The target is the putative DCC family thiol-disulfide oxidoreductase YuxK from Actinomycetes, possibly just one domain of it: MAAANGPVLVYDGDCGVCTRLSRLTTTRVRAHAGDFAVSAYQDADLDALGLTPEQCDAALQWVGSDGRISTGQDAVARTLLAGRLPFKPIGAAILAPGVNALAGLAYRWVARNRHRLPGGTPACSLPAAQRPS

The starting design is a 74-residue minibinder: MEFFEYLLSKYSREDVKEFFLFMSEPGMDEFLYLLRQMYRYGAISEEDYELIREFAEEHRDDFFRKFFEYLESQ

Predicted starting complex, target first:
């Protein structure tokens, strides 16, 4: 059964940074809700998509309409290619051979340090009652 | 001109402006390369690719200038 519902971007829903980036994707990058789906791997039927939880824990995943899987910087590139017009050439550039290698290094560095990035706050470390007023 | 009006009817003014501002930086050859890759990966239709490519190649020396002058006149 091929991916009849169109492309899907699959992220780690237990990662705060990943969840925030997926929200920016749906609000800033995606032009229309029907252009691609965005789902946490915890909520997705991974067997139907051809993915494992280990793959999704390791990196961002993109499953194309044809069932092809793109991972990491390639998943980022595919998301941008599917987004609003100004993002499309950025996605195409990431897939260029030299640029893709550099993007892969940057992606792996960010992935290893994602818990240290701005906006990556564990939910239990900021009680709702303690927010600034 | 019908070409710029077509693009602005299909895409938002903000998106087209940002797209051409970004794409004007490296030059015409890089623009055509990236445009072809966008088509290759399914990001734009064959019709849109051919229309943009043909117009850009016809106006290689002043394509970006014509576009920004069009926007200012509106």
């Amino acid at each position: 059964m091929a991916a009849a519902n169109g492309p899907v971007l699959v992220y780690d829903g237990d990662c705060g940074v990943c969840t925030r980036l997926s929200r920016l994707t749906t609000t800033r990058v995606r032009a229309h809700a029907g252009d691609f789906a965005v789902s946490a791997y915890q909520d997705a039927d991974l067997d139907a998509l051809g993915l494992t939880p280990e793959q999704c824990d390791a990196a961002l995943q993109w499953v194309g309409s044809d069932g092809r899987i793109s991972t990491g910087q390639d998943a980022v590139a595919r998301t941008l290619l599917a987004g609003r017009l100004p993002f499309k050439p950025i996605g195409a550039a990431i897939l260029a051979p030299g640029v893709n290698a550099l993007a892969g290094l940057a992606y792996r560095w960010v992935a290893r340090n994602r818990h240290r990035l701005p906006g990556g706050t564990p939910a239990c470390s900021l009680p709702a009652a303690q927010r600034p007023s | 001109m019908e070409f710029f009006e077509y693009l602005l009817s299909k895409y938002s003014r903000e998106d087209v402006k940002e797209f051409f501002l970004f794409m004007s930086e490296p030059g015409m050859d890089e623009f055509l390369y990236l445009l072809r890759q966008m088509y290759r990966y399914g990001a734009i239709s064959e019709e849109d690719y051919e229309l943009i490519r043909e117009f850009a190649e016809e106006h290689r020396d002043d394509f970006f200038r014509k576009f920004f002058e069009y926007l200012e006149s509106q």

The site is a mostly helical, largely nonpolar stretch of the target between Arg78 and Pro97. From the binder's first helix, Tyr11 rests on target Leu85. In its second helix, Asp15 and Glu18 form salt bridges with target Arg84, while Phe19, Phe22 and Met23 together cover target Leu85, Pro86, Pro89 and Ile90. Its third helix sets Leu34 against target Ala92 and Ala93, Met38 against target Lys88 and Pro89, and Tyr41 against target Leu81 and Leu95. In the following loop, binder Ala43 meets target Leu81 and Lys88.

All structures and outcomes here are computed rather than measured, so they may be mistaken. Each trial makes one or more substitutions in the parent, the best binder so far, and is judged against it.

The first trial, p.Tyr41Trp, comes back with predicted affinity about flat. Tryptophan keeps the tyrosine's contacts with target Leu81 and Leu95, and its larger ring system also reaches target Arg78. Either aromatic side chain seems able to cover the leucines, and the added contact brings no clear benefit. The parent keeps Tyr41.

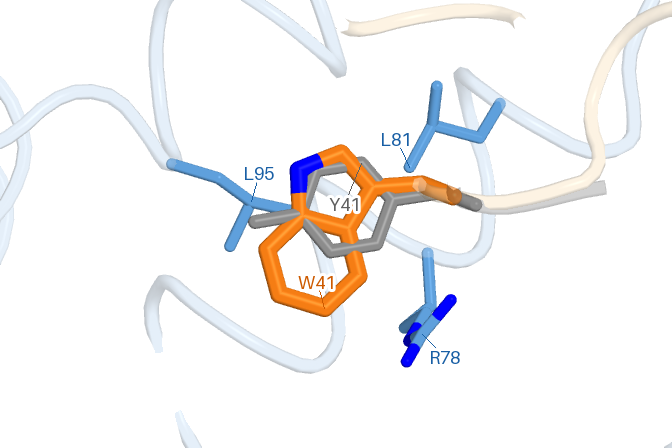
Close-up of p.Tyr41Trp, with the old side chain in gray, the new one in orange, and target Arg78, Leu81 and Leu95 in blue. Only one of the repeated predictions is pictured each time, with dashes for its possible hydrogen bonds; the text follows the consensus of the predictions, so the two can differ.

Predicted affinity after p.Glu18Ile stands roughly level with that of the parent. Isoleucine still lies against target Pro86 but, being uncharged, gives up the salt bridge to target Arg84. That bridge appears dispensable, perhaps because binder Asp15 pairs with the same arginine. The substitution is not carried forward.

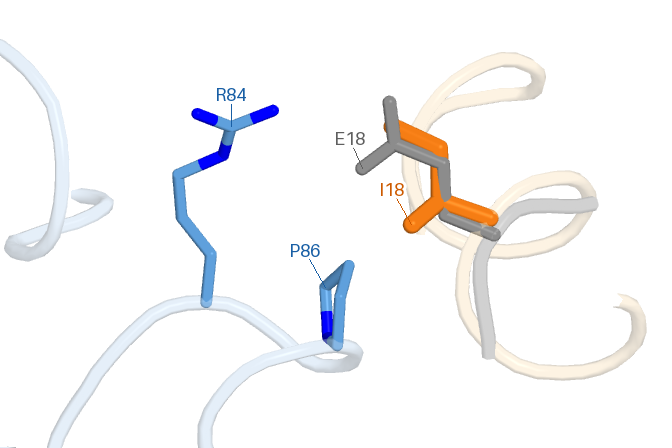
Close-up of p.Glu18Ile with target Arg84 and Pro86.

Next comes p.Ile44Trp, and modelled affinity for the target worsens sharply. In the parent, this loop isoleucine only grazes target Lys88. With tryptophan, the binder cannot be placed reliably on the target, so there are no new contacts to read. The bulky ring may disturb the loop that positions binder Ala43, but that is an inference. Ile44 stays.

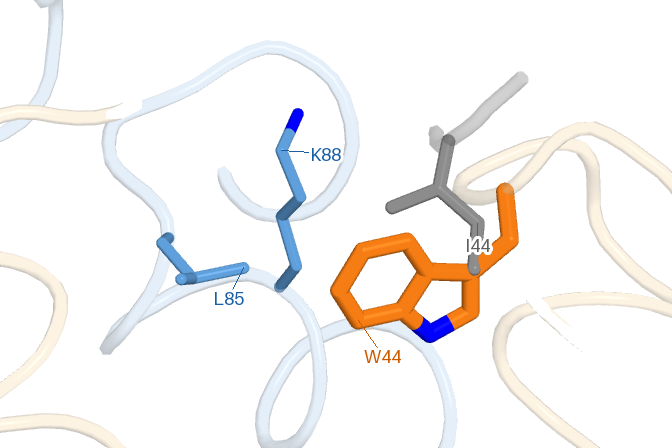
Close-up of p.Ile44Trp with target Leu85 and Lys88.

The binder carrying p.Lys17Ile is predicted to outperform the parent in binding the target. Neither lysine nor isoleucine makes a lasting target contact from this position in the second helix, so contacts do not explain the gain. One possibility is that a nonpolar side chain helps settle a helix that supplies much of the interface. This variant becomes the parent.

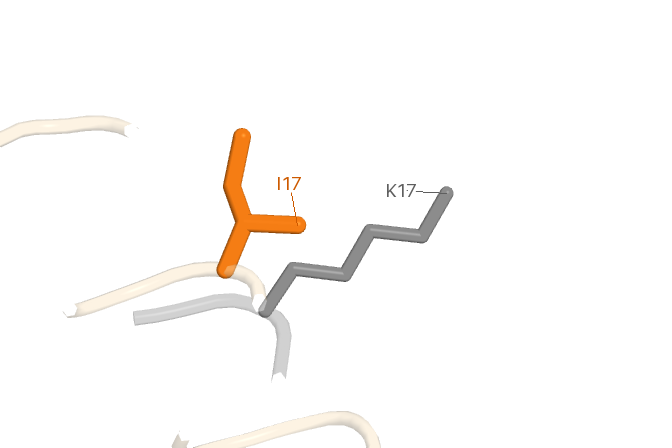
Close-up of p.Lys17Ile, with no target residue near enough to be drawn.

In a word, the prediction for p.Phe22Met is better. Phenylalanine in the second helix sits against target Pro89 and Ile90, and methionine holds both while also reaching target Pro86. A flexible, unbranched nonpolar chain may follow the contour of these proline rings more closely than a rigid aromatic ring can. Met22 joins Ile17 in the parent.

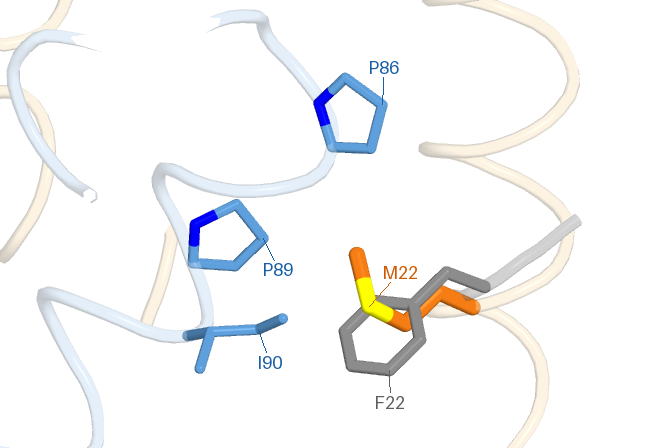
Close-up of p.Phe22Met with target Pro86, Pro89 and Ile90.

Carrying p.Asp15Phe, the modelled complex appears far less stable than the parent's. The aspartate lies against target Arg84 and Pro86 and pairs its negative charge with the arginine. Phenylalanine removes that charge and adds bulk, and no trustworthy binding arrangement emerges. Either change could be responsible, but the contrast with binder Glu18 suggests that acidic residues sharing a partner need not matter equally. Asp15 is retained.

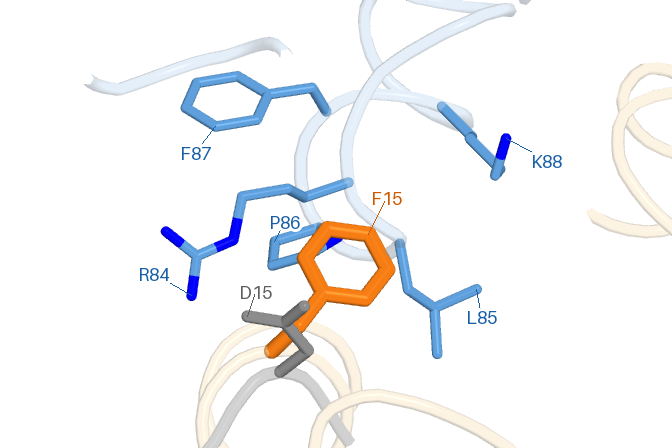
Close-up of p.Asp15Phe, with the variant laid onto the parent's pose beside target Arg84, Leu85, Pro86, Phe87 and Lys88.

The trial of p.Leu34Phe returns an essentially unchanged predicted affinity. In the current parent, this third-helix leucine contacts target Ala93, and phenylalanine extends to target Pro89 as well. Elsewhere, binder Tyr41 gains a backbone hydrogen bond to target Arg78, while binder Met22 loses target Ile90. The gains and the loss may offset each other. The parent keeps Leu34.

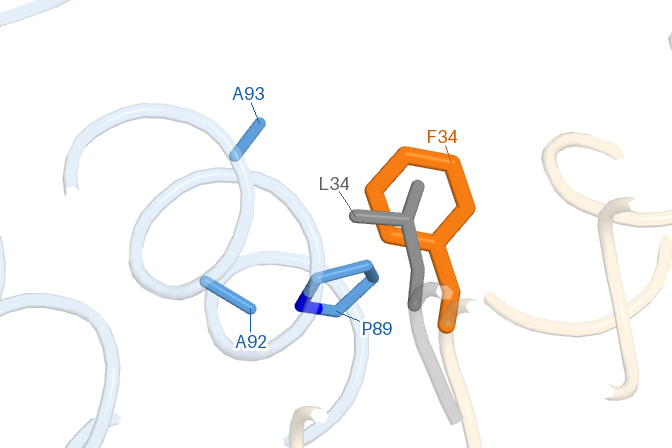
Close-up of p.Leu34Phe with target Pro89, Ala92 and Ala93.

After p.Leu34Glu, computed affinity stands below that of the parent. Where leucine rests on target Ala93, glutamate merely brushes target Pro89, Ala92 and Ala93. Binder Tyr41 picks up a contact with target Ala92 and a backbone hydrogen bond to target Arg78, without rescuing the design. Since leucine and phenylalanine both serve here, the patch probably prefers a nonpolar partner, as its side chains offer a carboxylate nothing in exchange for lost water. Leu34 again stays.

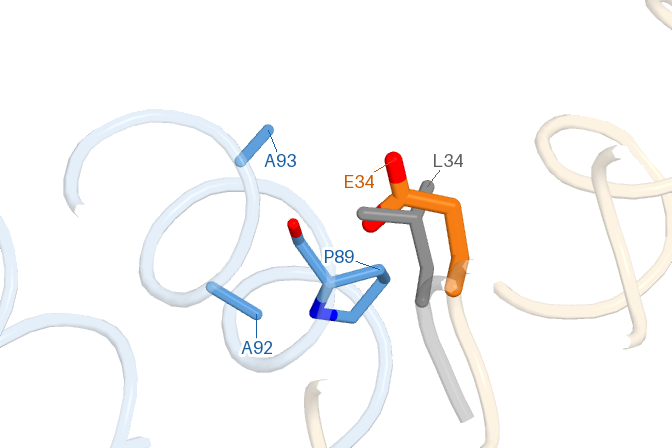
Close-up of p.Leu34Glu with target Pro89, Ala92 and Ala93.

With p.Glu30Gly + p.Gln37Arg, expected affinity for the target worsens greatly. Both positions lie in the third helix, and position 30 has no persistent target contact before or after. Binder Gln37 skims target Ala92, whereas the longer arginine lightly touches target Ala92, Leu95, Ala96 and Pro97. Glycine tends to loosen helices, and arginine brings a charge near a nonpolar surface, so either could be costly. The trial cannot separate them, and neither is kept.

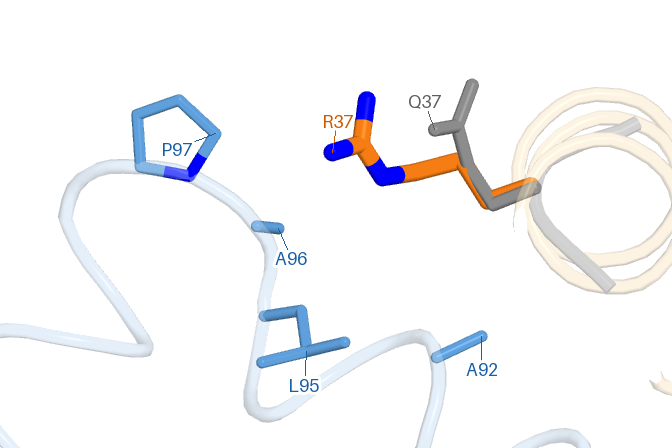
Close-up of p.Gln37Arg with target Ala92, Leu95, Ala96 and Pro97.

The binder carrying p.Asp15Trp + p.Val16Phe is predicted to underperform the parent by a wide margin. In the parent, Asp15 bridges to target Arg84 and Val16 only just reaches target Leu85. With large aromatic rings side by side in the second helix, the variant finds no dependable position on the target. This echoes p.Asp15Phe, although the substitution at position 16 may contribute too. The parent is unchanged.

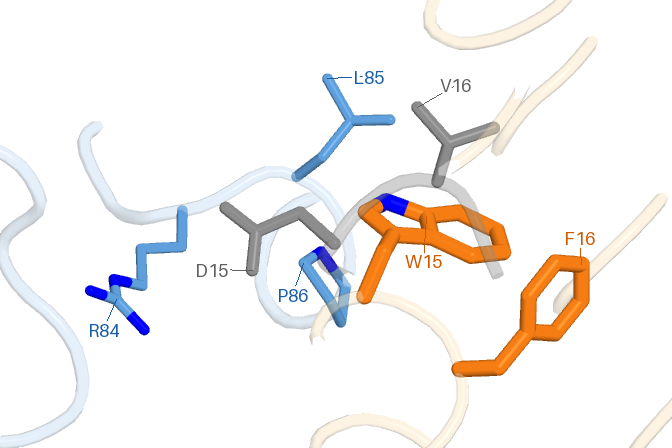
Close-up of p.Asp15Trp + p.Val16Phe with target Arg84, Leu85 and Pro86.

Summed up in a word, the predicted result of p.Ala43Leu is worse. The small loop alanine fits against target Leu81 and Lys88 and makes a backbone hydrogen bond to the lysine. Leucine contacts target Leu81 and Ala82 instead, and that bond disappears.

The effects spread across the interface. Binder Phe19, Met22 and Leu34 lose target Pro86, Ile90 and Ala93, respectively. Meanwhile binder Lys10 gains a backbone hydrogen bond to target His32, binder Tyr11 meets target Ala31, and binder Val16 settles on target Leu85. The larger side chain seems to shift the whole binder into a less favorable fit. Ala43 is retained.

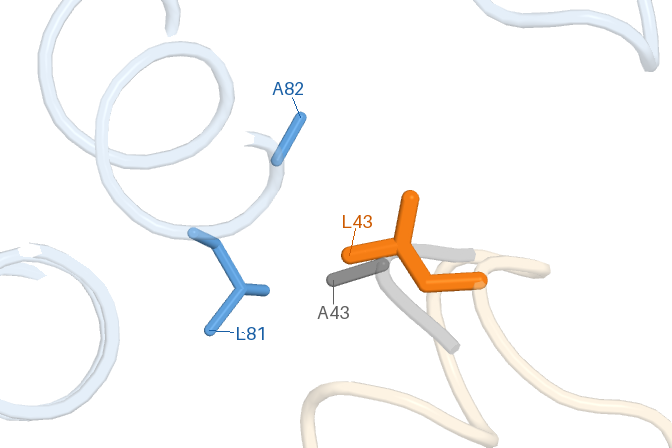
Close-up of p.Ala43Leu, with the parent laid onto the new pose beside target Leu81 and Ala82.

With p.Tyr11Leu + p.Ile44Asp, the computed complex looks much less stable than the parent's. Binder Tyr11 normally covers target Leu85, and binder Ile44 sits at the edge of target Lys88. The variant's placement is too uncertain to assign contacts. An aspartate near a lysine might look attractive, but nothing here shows them pairing. Position 44 may help organize the binder's loop, though losing the tyrosine ring could also matter. Both substitutions are dropped.

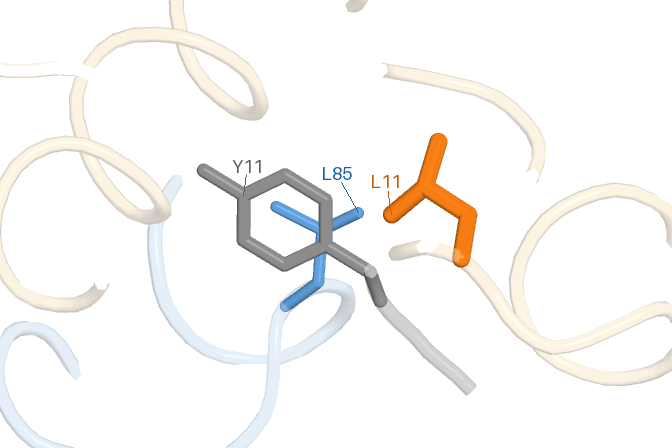
Close-up of p.Tyr11Leu, with the variant laid onto the parent's pose beside target Leu85.

The trial of p.Asp15Met + p.Met22Leu comes back with predicted affinity steeply down. Methionine at position 15 still touches target Arg84 and Pro86 but cannot form the salt bridge. Leucine at position 22 keeps target Ile90 and loses target Pro86 and Pro89, while binder Tyr33 gains a contact with target Ala96. Both the lost charge pair and the poorer coverage of the prolines are plausible causes. The parent keeps Asp15 and Met22.

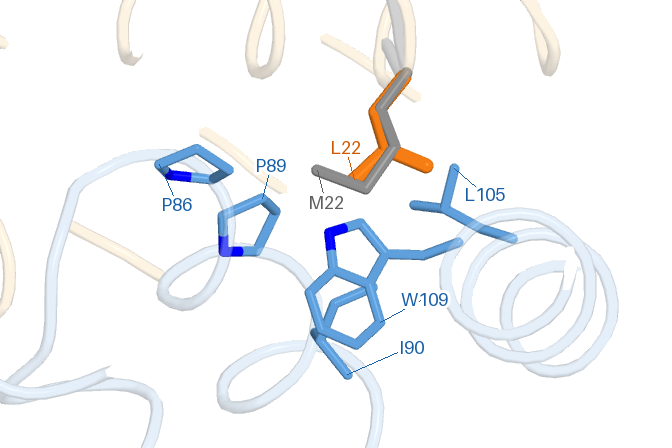
Close-up of p.Met22Leu, with the parent laid onto the new pose beside target Pro86, Pro89, Ile90, Leu105 and Trp109.

Modelled affinity after p.Met23Arg + p.Tyr33Glu stands far below that of the parent. Binder Met23 normally lies on target Pro89, and binder Tyr33, in the third helix, makes glancing contact with target Ala96. Once both are charged, no reliable bound arrangement is found. Arginine would seem a poor partner for the proline surface, but the glutamate cannot be excluded as a cause. Neither is carried forward.

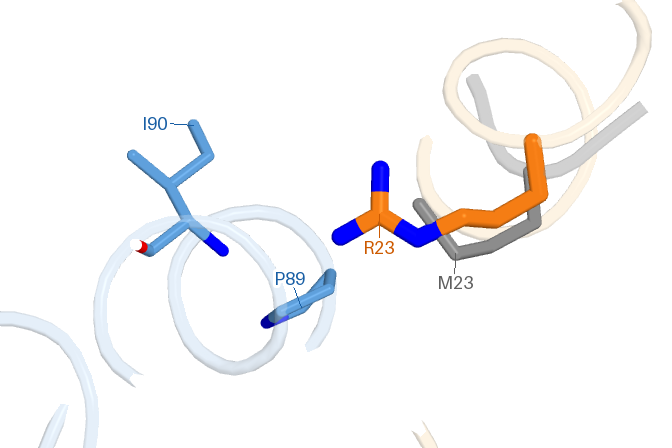
Close-up of p.Met23Arg, with the variant laid onto the parent's pose beside target Pro89 and Ile90.

Next comes p.Tyr11Glu + p.Asp15Gly, and predicted affinity worsens severely. Glutamate at position 11 maintains contact with target Leu85. Glycine at position 15 has no side chain to form the salt bridge and only grazes target Arg84, Leu85 and Pro86, while binder Phe19 loses target Pro86. The result again fits a need for Asp15, although a more flexible helix or a charge beside the target's leucine could add to the cost. The parent stays as it is.

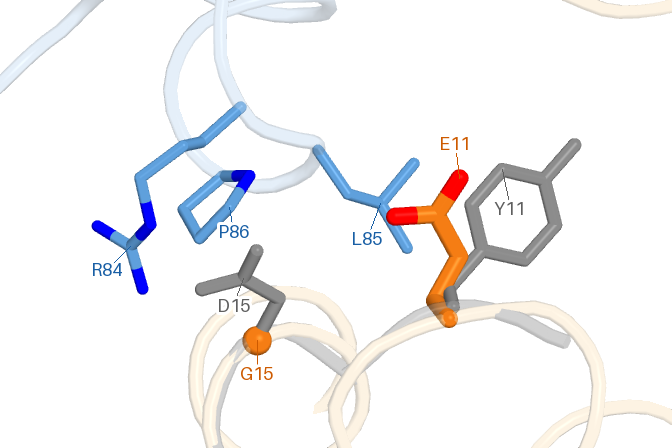
Close-up of p.Tyr11Glu + p.Asp15Gly with target Arg84, Leu85 and Pro86.

The binder carrying p.Phe3Leu + p.Ser9Glu is expected to outperform the parent in binding the target. Both positions lie in the first helix, and neither holds a consistent target contact before or after, so the interface offers no direct explanation. Leucine and glutamate generally favor helices more than the residues they replace, which may steady the fold. Neither can be credited alone, and both are carried forward.

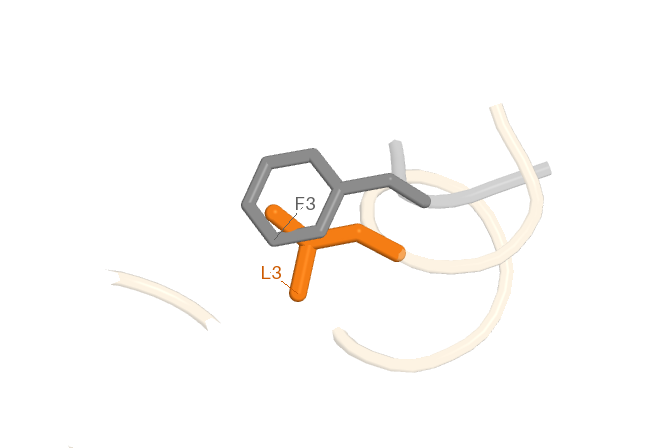
Close-up of p.Phe3Leu, with no target residue near enough to be drawn.

The best design overall carries p.Phe3Leu + p.Ser9Glu + p.Lys17Ile + p.Phe22Met. It is predicted to bind far better than the starting design, and its interface is modelled with confidence.

Its sequence is: MELFEYLLEKYSREDVIEFFLMMSEPGMDEFLYLLRQMYRYGAISEEDYELIREFAEEHRDDFFRKFFEYLESQ

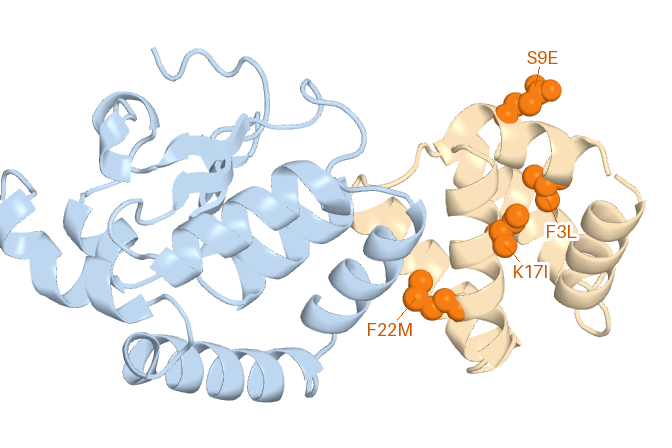
The whole final complex, with the target in pale blue, the binder in pale orange, and the side chains that differ from the start as orange spheres.

For this target, the predictions favor a broad nonpolar face with a well-placed negative charge. That charge is binder Asp15, paired with target Arg84. Every variant replacing it fares far worse, though only one replaces it alone. Binder Glu18 shares the arginine but can give way to isoleucine at little predicted cost.

On the nonpolar face, the predictions favor flexible methionine over phenylalanine at binder position 22, against target Pro86, Pro89 and Ile90. They accept leucine or phenylalanine at position 34 and tyrosine or tryptophan at position 41, and they prefer a small alanine at position 43, where the backbone hydrogen bond to target Lys88 forms. Binder Tyr11, Phe19, Met23 and Met38 complete the cover over the target from Leu85 to Pro89, although none is tested on its own. Away from the interface, binder Ile17 and the pairing of Leu3 with Glu9 are favored, possibly through the fold.

The predictions argue against removing Asp15, putting an acidic residue at position 34, or adding bulk at loop positions 43 and 44. More tentatively, since the evidence comes from paired substitutions, they also discourage glycine within the binder's helices and new charges facing the target's nonpolar surface.